Designing a minibinder against a Nitrospirota acylphosphatase

The starting design was a 93-residue minibinder that lay against an acylphosphatase from Nitrospirota mainly through its second and third helices. Every structure and binding outcome here was computed, not measured.

Target sequence: MSELVRARVLVSGIVQGVAFRAFTQRQALRLNLLGGVRNLDDGRVEAIIEGVRKDVDALIELLRQGPPMARVERVEIEWGAPSGTEQTFQIWY

Starting binder sequence: NRITKEELLKALGLEPAKDEDGRKIYVAYDEEVGIVIIDAQNFQDLLNIMSAVASGEHEMSEKEIRKFLLDTFGFSKKQIDAVVELVKEAKAR

A model of the two together, with the target as the first chain:
């Protein structure tokens, strides 16, 4: 049985200006995940990810790796219940 | 040694357009993958990354470039081949 979850993921390191958001969106869409991703003013990337727990875990592992020019130093995860409001996976501005 | 915006757009077959909110995007129609859409900020990241590779500021093998373009943007083989050739040409000038 599939469990729907929500994760708020904060990614620290060299993660802005390296196409991290495009990478995140593409992988999320391929995994049929919902939510969004944005650059924070403090240099981190925030992703809100909703979907089947297995697929959310898979995306988080891809974010730990990041695209080639990223250097991911820390990934912080806050788990919660899905909002039910996300229709796709977007880049938020 | 730098890659220009016009060169990269041409290599990828991208044309300027607007999304539903009026934000600048670039769109290509490709026989293999269909419609490819990239927003202006992610395109700027791509341009900066490919220019950094062409100038030698960052090192990426051809295999790494191909994986990056596929995993981050979902470009077709034809589009990826064209960018790889553009990078090689830019390194040579």
């Amino acid at each position: 049985m599939s469990e729907l979850v929500r994760a708020r993921v904060l990614v620290s390191g060299i993660v802005q200006g390296v196409a991290f958001r495009a990478f995140t969106q593409r992988q999320a869409l391929r995994l049929n995940l919902l939510g969004g991703v944005r650059n924070l003013d403090d240099g981190r990337v925030e992703a809100i990810i909703e979907g089947v727990r297995k697929d959310v875990d898979a995306l988080i592992e891809l974010l730990r790796q990041g695209p080639p020019m990223a250097r991911v130093e820390r990934v912080e995860i806050e788990w919660g219940a899905p909002s039910g409001t996300e229709q796709t996976f977007q880049i938020w501005y | 040694n730098r890659i220009t915006k016009e060169e990269l757009l041409k290599a990828l077959g991208l044309e300027p357009a607007k999304d539903e909110d009026g934000r600048k995007i670039y769109v290509a129609y490709d026989e293999e993958v269909g419609i490819v859409i990239i927003d202006a900020q992610n395109f700027q990241d791509l341009l900066n990354i490919m220019s950094a590779v062409a100038s030698g500021e960052h090192e990426m093998s051809e295999k790494e470039i191909r994986k990056f373009l596929l995993d981050t943007f979902g470009f077709s083989k034809k589009q990826i081949d064209a960018v790889v050739e553009l990078v090689k040409e830019a390194k040579a000038r």

On binder helix 2, Q41 hydrogen-bonded to target R21, N42 touched target A22, and I49 rested on target V18 and M69. Binder D45 lay against target G17 and A19, hydrogen-bonding to the A19 backbone. From the next loop, H58 and M60 reached target M69 and P68, respectively. On helix 3, F68, T72 and F73 together covered target A19, A22, F23 and P68, while the backbones of L70 and D71 bonded to target R26 and Q27. Binder strand residues R23 and D39 met target Y93.

Round 1. The first edits to the binder were E20→K/A52→L/H58→F. Only H58 had a steady partner, target M69. The variant was expected to be a much stronger binder and became the incumbent, the best design so far and the base for further edits. L52 now touched target M69, and F58 covered both P68 and M69, although binder Q41 lost its hydrogen bond. K20 made no lasting contact, so better burial of this nonpolar target loop was the likely reason.

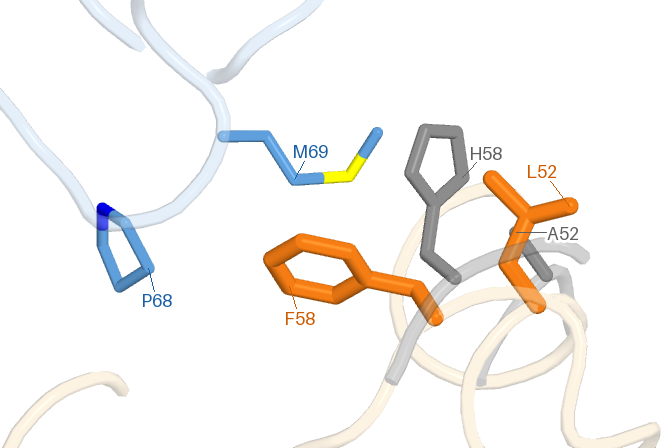
H58→F and A52→L beside target P68 and M69, with old side chains in gray, new ones in orange and target residues in blue. Dashes in these pictures mark polar contacts in a single prediction; the text counts only contacts that most of the models share.

Round 2. N42→Y/M60→I/L70→F changed residues that met target A22, P68 and R26, respectively. The set was computed to be unfavorable and was dropped. Y42 spread over target R21, A22, Q25 and I91, and the other two positions kept their partners. Binder D45, however, traded its bond to the target A19 backbone for a salt bridge with R21, which may have cost more than the broader contact returned.

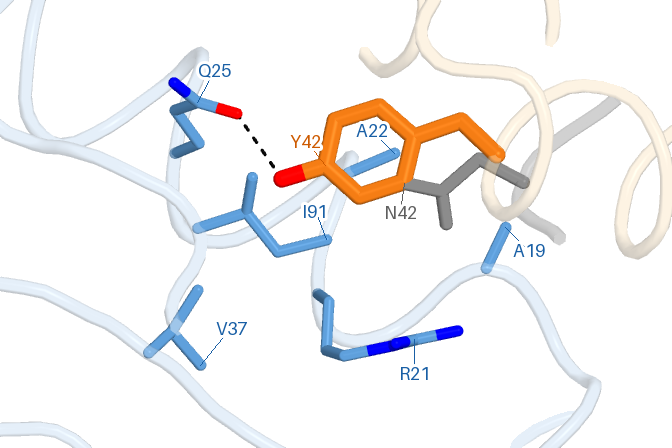
N42→Y among target R21, A22, Q25 and I91.

Round 3. R23→E/N42→D/T72→D placed acids where R23 had touched target Y93, N42 target A22, and T72 target A22 and F23. This was predicted to be severely damaging, and the incumbent stayed. No reliable binding arrangement emerged. Burying a charge against alanine and phenylalanine is costly, which made D72 a plausible but unproven cause.

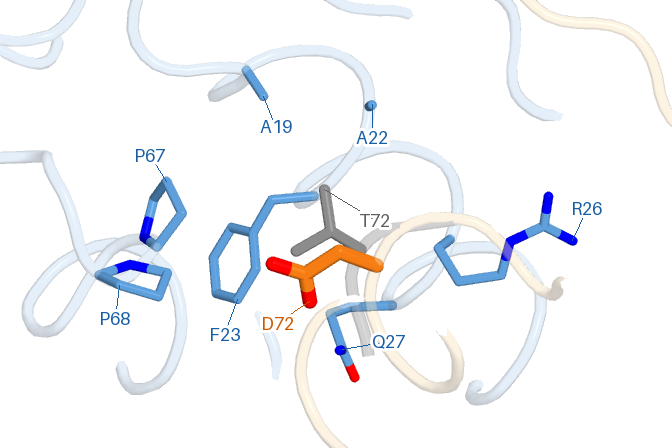
T72→D with target A22, F23 and neighboring residues.

Round 4. In N42→W/M60→V/T72→M, the outgoing side chains had between them contacted target A22, F23 and P68. A far weaker binder was expected, and the edits were discarded. The model could not place this variant with confidence. Tryptophan and methionine may have crowded the target helix around A22, though the shorter valine could also have contributed.

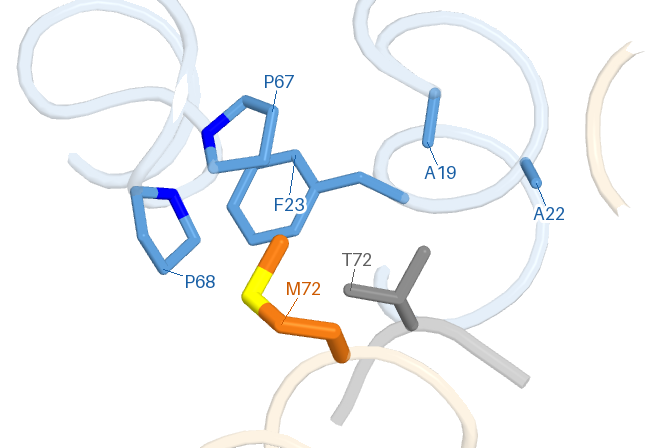
T72→M near target A19, A22, F23 and P68.

Round 5. Next came E31→P/I49→L/K63→E. I49 had rested on target V18 and M69, while the other two had no steady partners. The combination was computed to be highly unfavorable and was not kept. L49 held on to target M69 but lost V18, and binder Q41 regained its bond to target R21. These small shifts did not explain so large a decline; the edits outside the interface might have affected the binder's fold or charge balance.

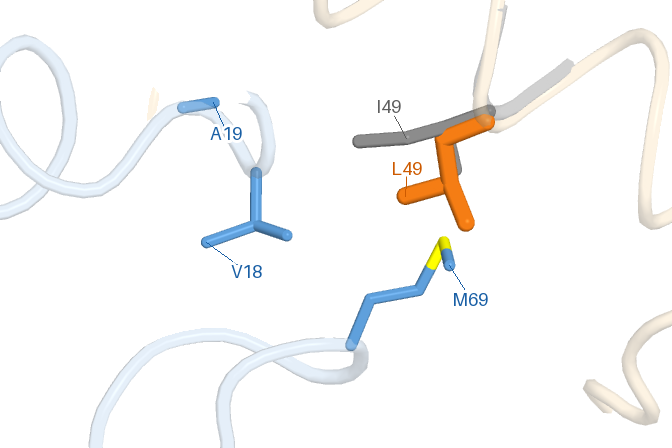
I49→L beside target V18, A19 and M69.

Round 6. K24→P/Q41→E/I49→T again replaced the isoleucine on target V18 and M69, along with Q41, which grazed target R21, and K24, which had no regular contact. The edits were predicted to be tolerated, with about no net change, so the incumbent stood. E41 formed a salt bridge with target R21, and binder D71 another with target R30. T49 lost target V18, as leucine had, but binder D45 picked it up. Gains and losses may have cancelled.

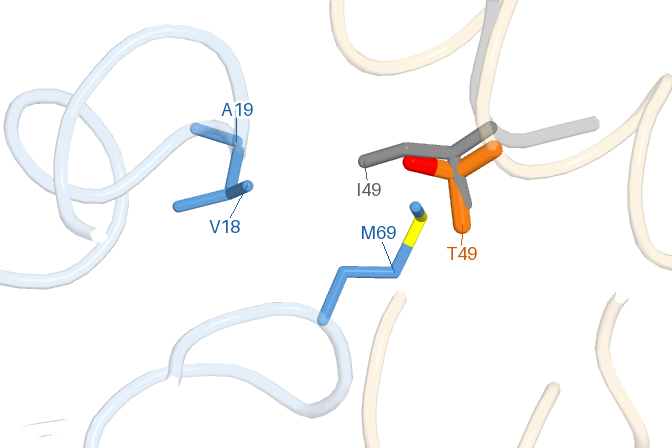
I49→T beside target V18, A19 and M69.

Round 7. D45→V/F73→Y altered the aspartate bonded to the target A19 backbone and a ring lying on target A22. The pair was predicted to be very damaging and was rejected. Both new residues still touched those partners, but binder R23 and D39 no longer lay against target Y93. A valine side chain cannot accept a hydrogen bond, so a lost anchor was a likely cause, although the tyrosine was not tested separately.

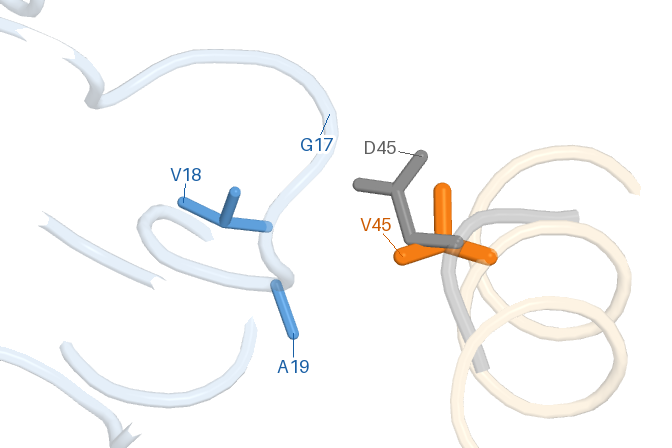
D45→V at the target loop of G17, V18 and A19.

Round 8. With N42→D/D45→L/M60→W, the contacts at stake were target A22, the G17 and A19 loop, and P68, in that order. The result was expected to be a much weaker binder and was set aside. L45 touched target V18 and A19 without a hydrogen bond, D42 made only glancing contact, and W60 covered target P68 and M69. Binder I49 lost target V18 and binder L52 lost target M69, suggesting that the larger newcomers displaced useful neighbors.

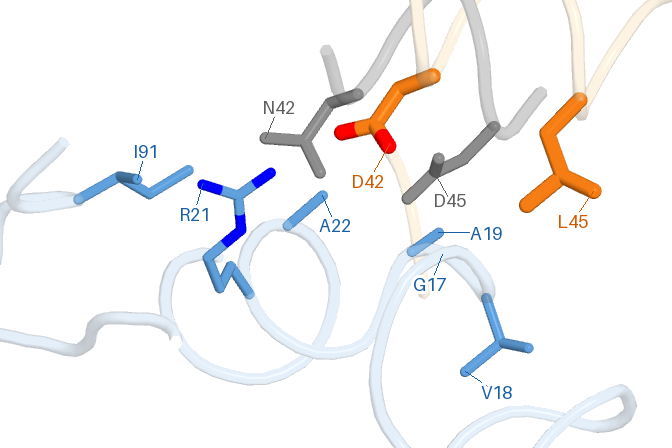
D45→L and N42→D with target V18, A19, R21 and A22.

Round 9. M60→R/L70→H replaced the methionine on target P68 and the leucine whose backbone bonded to target R26. These edits were computed to be strongly unfavorable and went no further. The complex was too uncertain for its contacts to be read. Arginine probably suited the nonpolar target loop poorly, and histidine may have unsettled binder helix 3.

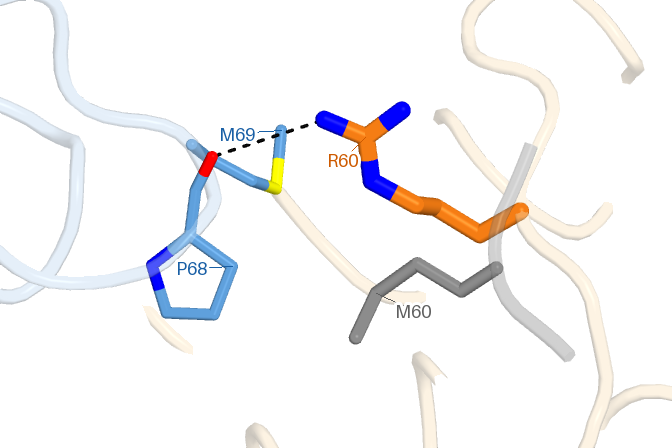
M60→R next to target P68 and M69.

Round 10. R23→F/D39→M changed both strand residues touching target Y93, one of which, D39, also hydrogen-bonded to it. The variant was expected to be a weaker binder than the incumbent, which remained. Both new side chains lay against Y93, and M39 also reached target I91. The added nonpolar contact apparently did not repay the lost polar interaction.

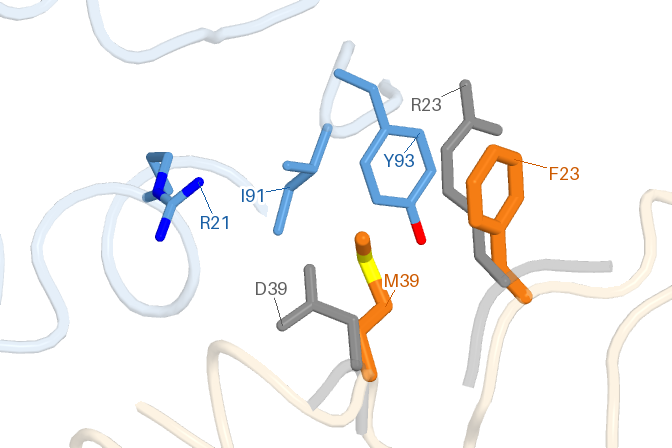
D39→M and R23→F around target R21, I91 and Y93.

Round 11. Before N42→V/M60→V/D71→S, these positions had met target A22, P68 and Q27, the last through the binder backbone. The set was predicted to be heavily damaging and was abandoned. S71 made backbone bonds to target R26 and Q27, but V42 only brushed the target, V60 had no steady contact, and binder L52 lost target M69. Thinner coverage of the P68 and M69 loop seemed the likeliest explanation.

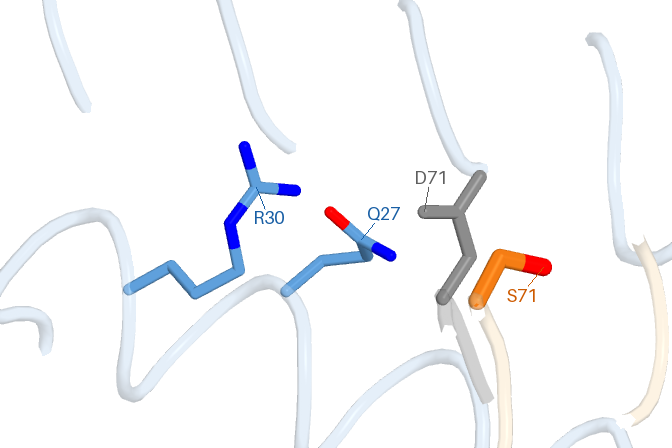
D71→S with target Q27 and R30.

Round 12. Q41→E/N42→A edited two neighbors on helix 2, where Q41 had scarcely reached target R21 and N42 had rested on target A22. The pair was predicted to be advantageous and gave the new incumbent. E41 formed a salt bridge with R21, while A42 only skimmed A22. Charge pairing plausibly helped, but the same bridge had brought no net gain alongside the other edits of round 6, so alanine may have shared the credit.

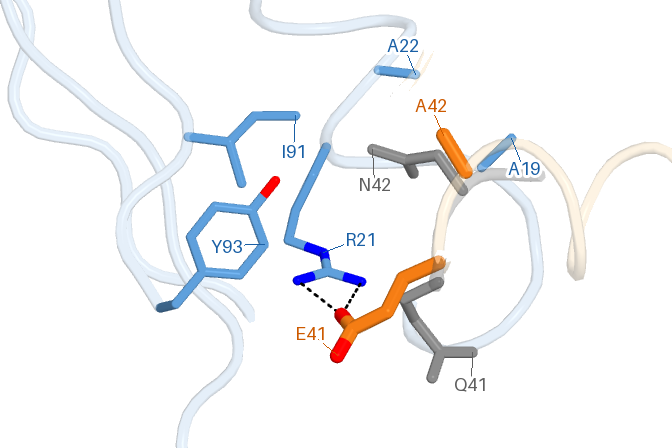
N42→A and Q41→E near target R21 and A22.

Round 13. E41→Y/F58→Y/G74→E involved the bridge to target R21, the ring on target P68 and M69, and a glycine just within reach of target R26. The edits were computed to be roughly neutral and were not carried forward. Y41 gave up the bridge and lay on target Y93. Y58 kept both partners and added a hydrogen bond to the P68 backbone, while binder E74 and D71 paired with target R26 and R30. These additions may have offset the missing bridge.

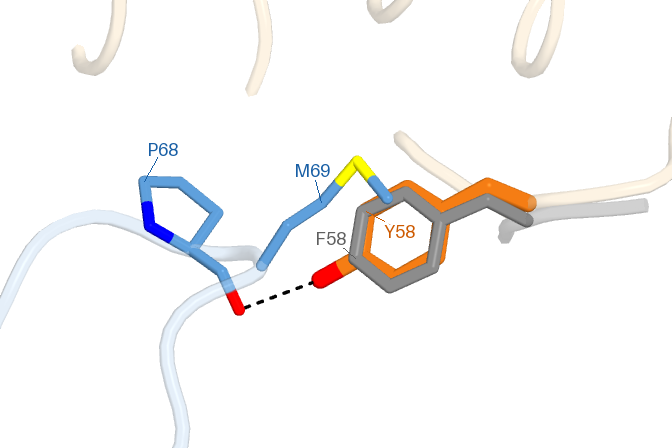
F58→Y against target P68 and M69.

Round 14. Of the residues changed in R2→T/A42→D/E59→P, A42 had lightly touched target A22, and the two loop residues had no steady partners. This combination was computed to be favorable and became the incumbent. D42 lay against target R21 and A22, and both it and binder D39 formed salt bridges with R21. A cluster of acids around that arginine probably helped, though T2 and P59 could have acted indirectly. Aspartate 42 had also appeared in the unfavorable rounds 3 and 8, but with different companions and without E41.

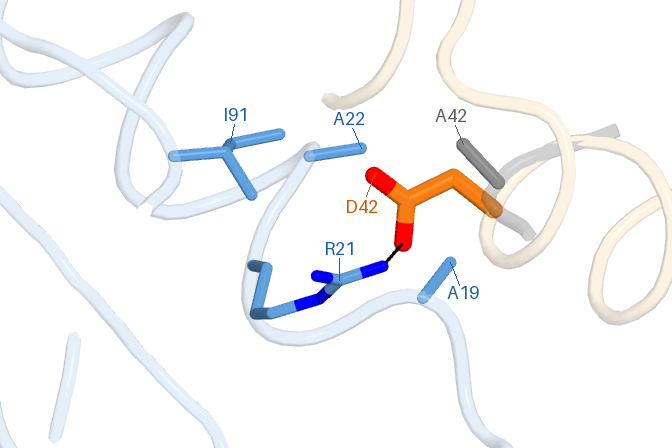
A42→D among target A19, R21, A22 and I91.

Round 15. R23→D/D42→W/F68→V replaced side chains on target Y93, on R21 and A22, and on P68, respectively. The design was expected to be a far weaker binder, leaving the incumbent in place. As with the tryptophan of round 4, no dependable complex was found. Exchanging a salt bridge for a bulky ring was one possible cause, and shrinking F68 another.

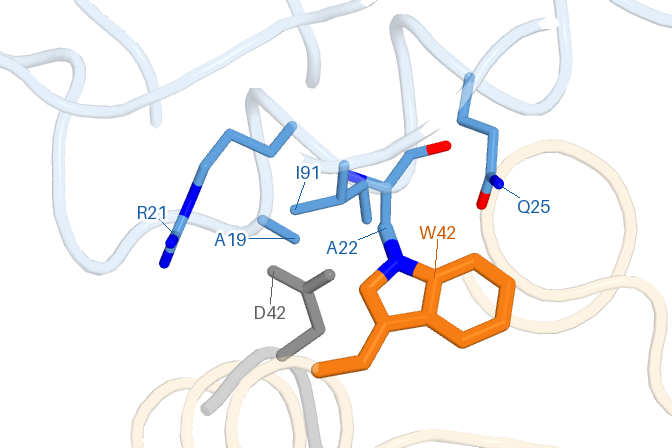
D42→W with target R21, A22, Q25 and I91.

Round 16. D39→F/D42→P/F68→Y changed two acids paired with target R21, of which D39 also bonded to target Y93, and the ring on target P68. It was predicted to be deeply damaging and was not adopted. The binder's position on the target was uncertain. Neither F39 nor P42 could form a salt bridge, and proline may also have distorted helix 2.

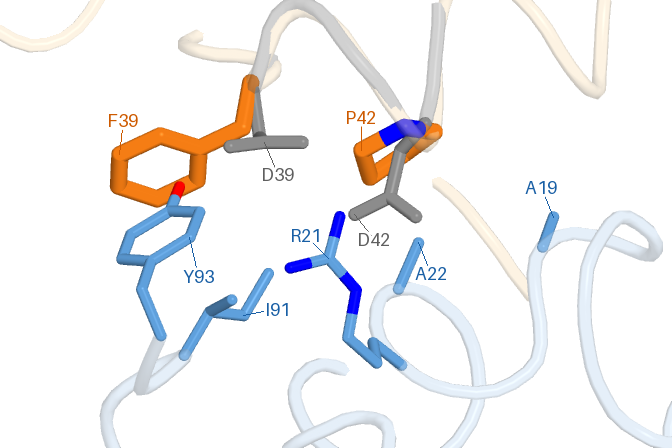
D42→P and D39→F near target R21, A22 and Y93, with the variant laid onto the earlier design's pose.

Round 17. In E41→D/D45→N/F58→L, the original residues had engaged target R21, the G17 and A19 loop, and P68 with M69. The changes were computed to be very unfavorable and were dropped. D41 kept a bridge to R21, but binder D39 and D42 lost theirs. N45 stayed on its loop without the backbone bond, and L58 reached only target M69. Even chemically similar replacements seemed unable to reproduce the geometry of these contacts.

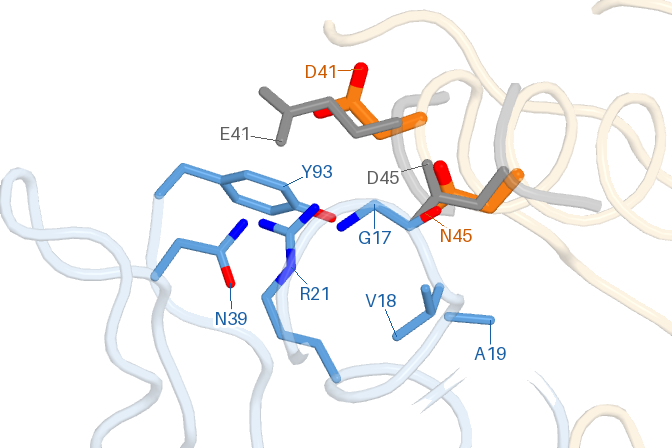
D45→N and E41→D with target G17, A19, R21 and Y93.

Round 18. D42→E/D71→Y/F73→N altered the aspartate on target R21 and A22, the residue whose backbone bonded to target Q27, and the ring on A22. A much weaker binder was expected, so the incumbent was retained. E42 kept the salt bridge and Y71 the backbone bond, but N73 hardly reached the target. Binder D45 left target A19 and paired with R21, while binder D39 lost its bridge. Losing both the loop anchor and the ring on A22 probably contributed.

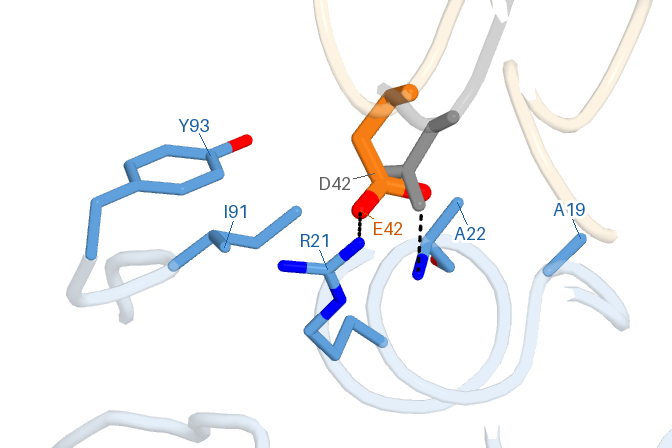
D42→E among target A19, R21, A22 and I91.

The best design overall came from round 14 and carried R2→T/E20→K/Q41→E/N42→D/A52→L/H58→F/E59→P. It was expected to be a far stronger binder than the starting design, and its interface was modelled with confidence.

Final binder sequence: NTITKEELLKALGLEPAKDKDGRKIYVAYDEEVGIVIIDAEDFQDLLNIMSLVASGEFPMSEKEIRKFLLDTFGFSKKQIDAVVELVKEAKAR

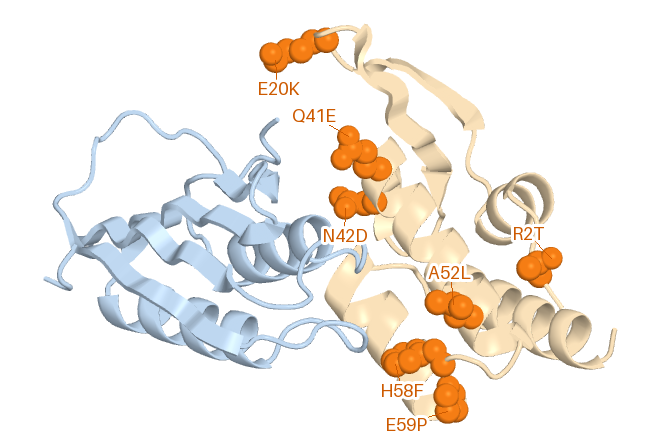
The whole final complex, with the target in pale blue, the binder in pale orange and side chains that differ from the start as orange spheres.

The predictions favored a binder that covered target P68 and M69 with nonpolar side chains: L52, an aromatic ring at 58, M60 and F68, supported by I49. They also favored acids around target R21, specifically binder D39, E41 and D42, with D39 and R23 also holding target Y93. Aspartate was preferred at binder position 45, since every modelled complex that lost its bond to the target A19 backbone fared worse. Binder T72 and F73 completed the interface with uncharged contacts on the target helix bearing A22 and F23.

The predictions argued against large aromatic residues or proline at binder position 42, against replacing D45 or M60, and against charge or extra bulk at 72. Because the edits always came in groups, each of these preferences remained an inference. Added contacts were generally not favored when they came at the expense of the hydrogen bond to target A19 or the covering of P68 and M69.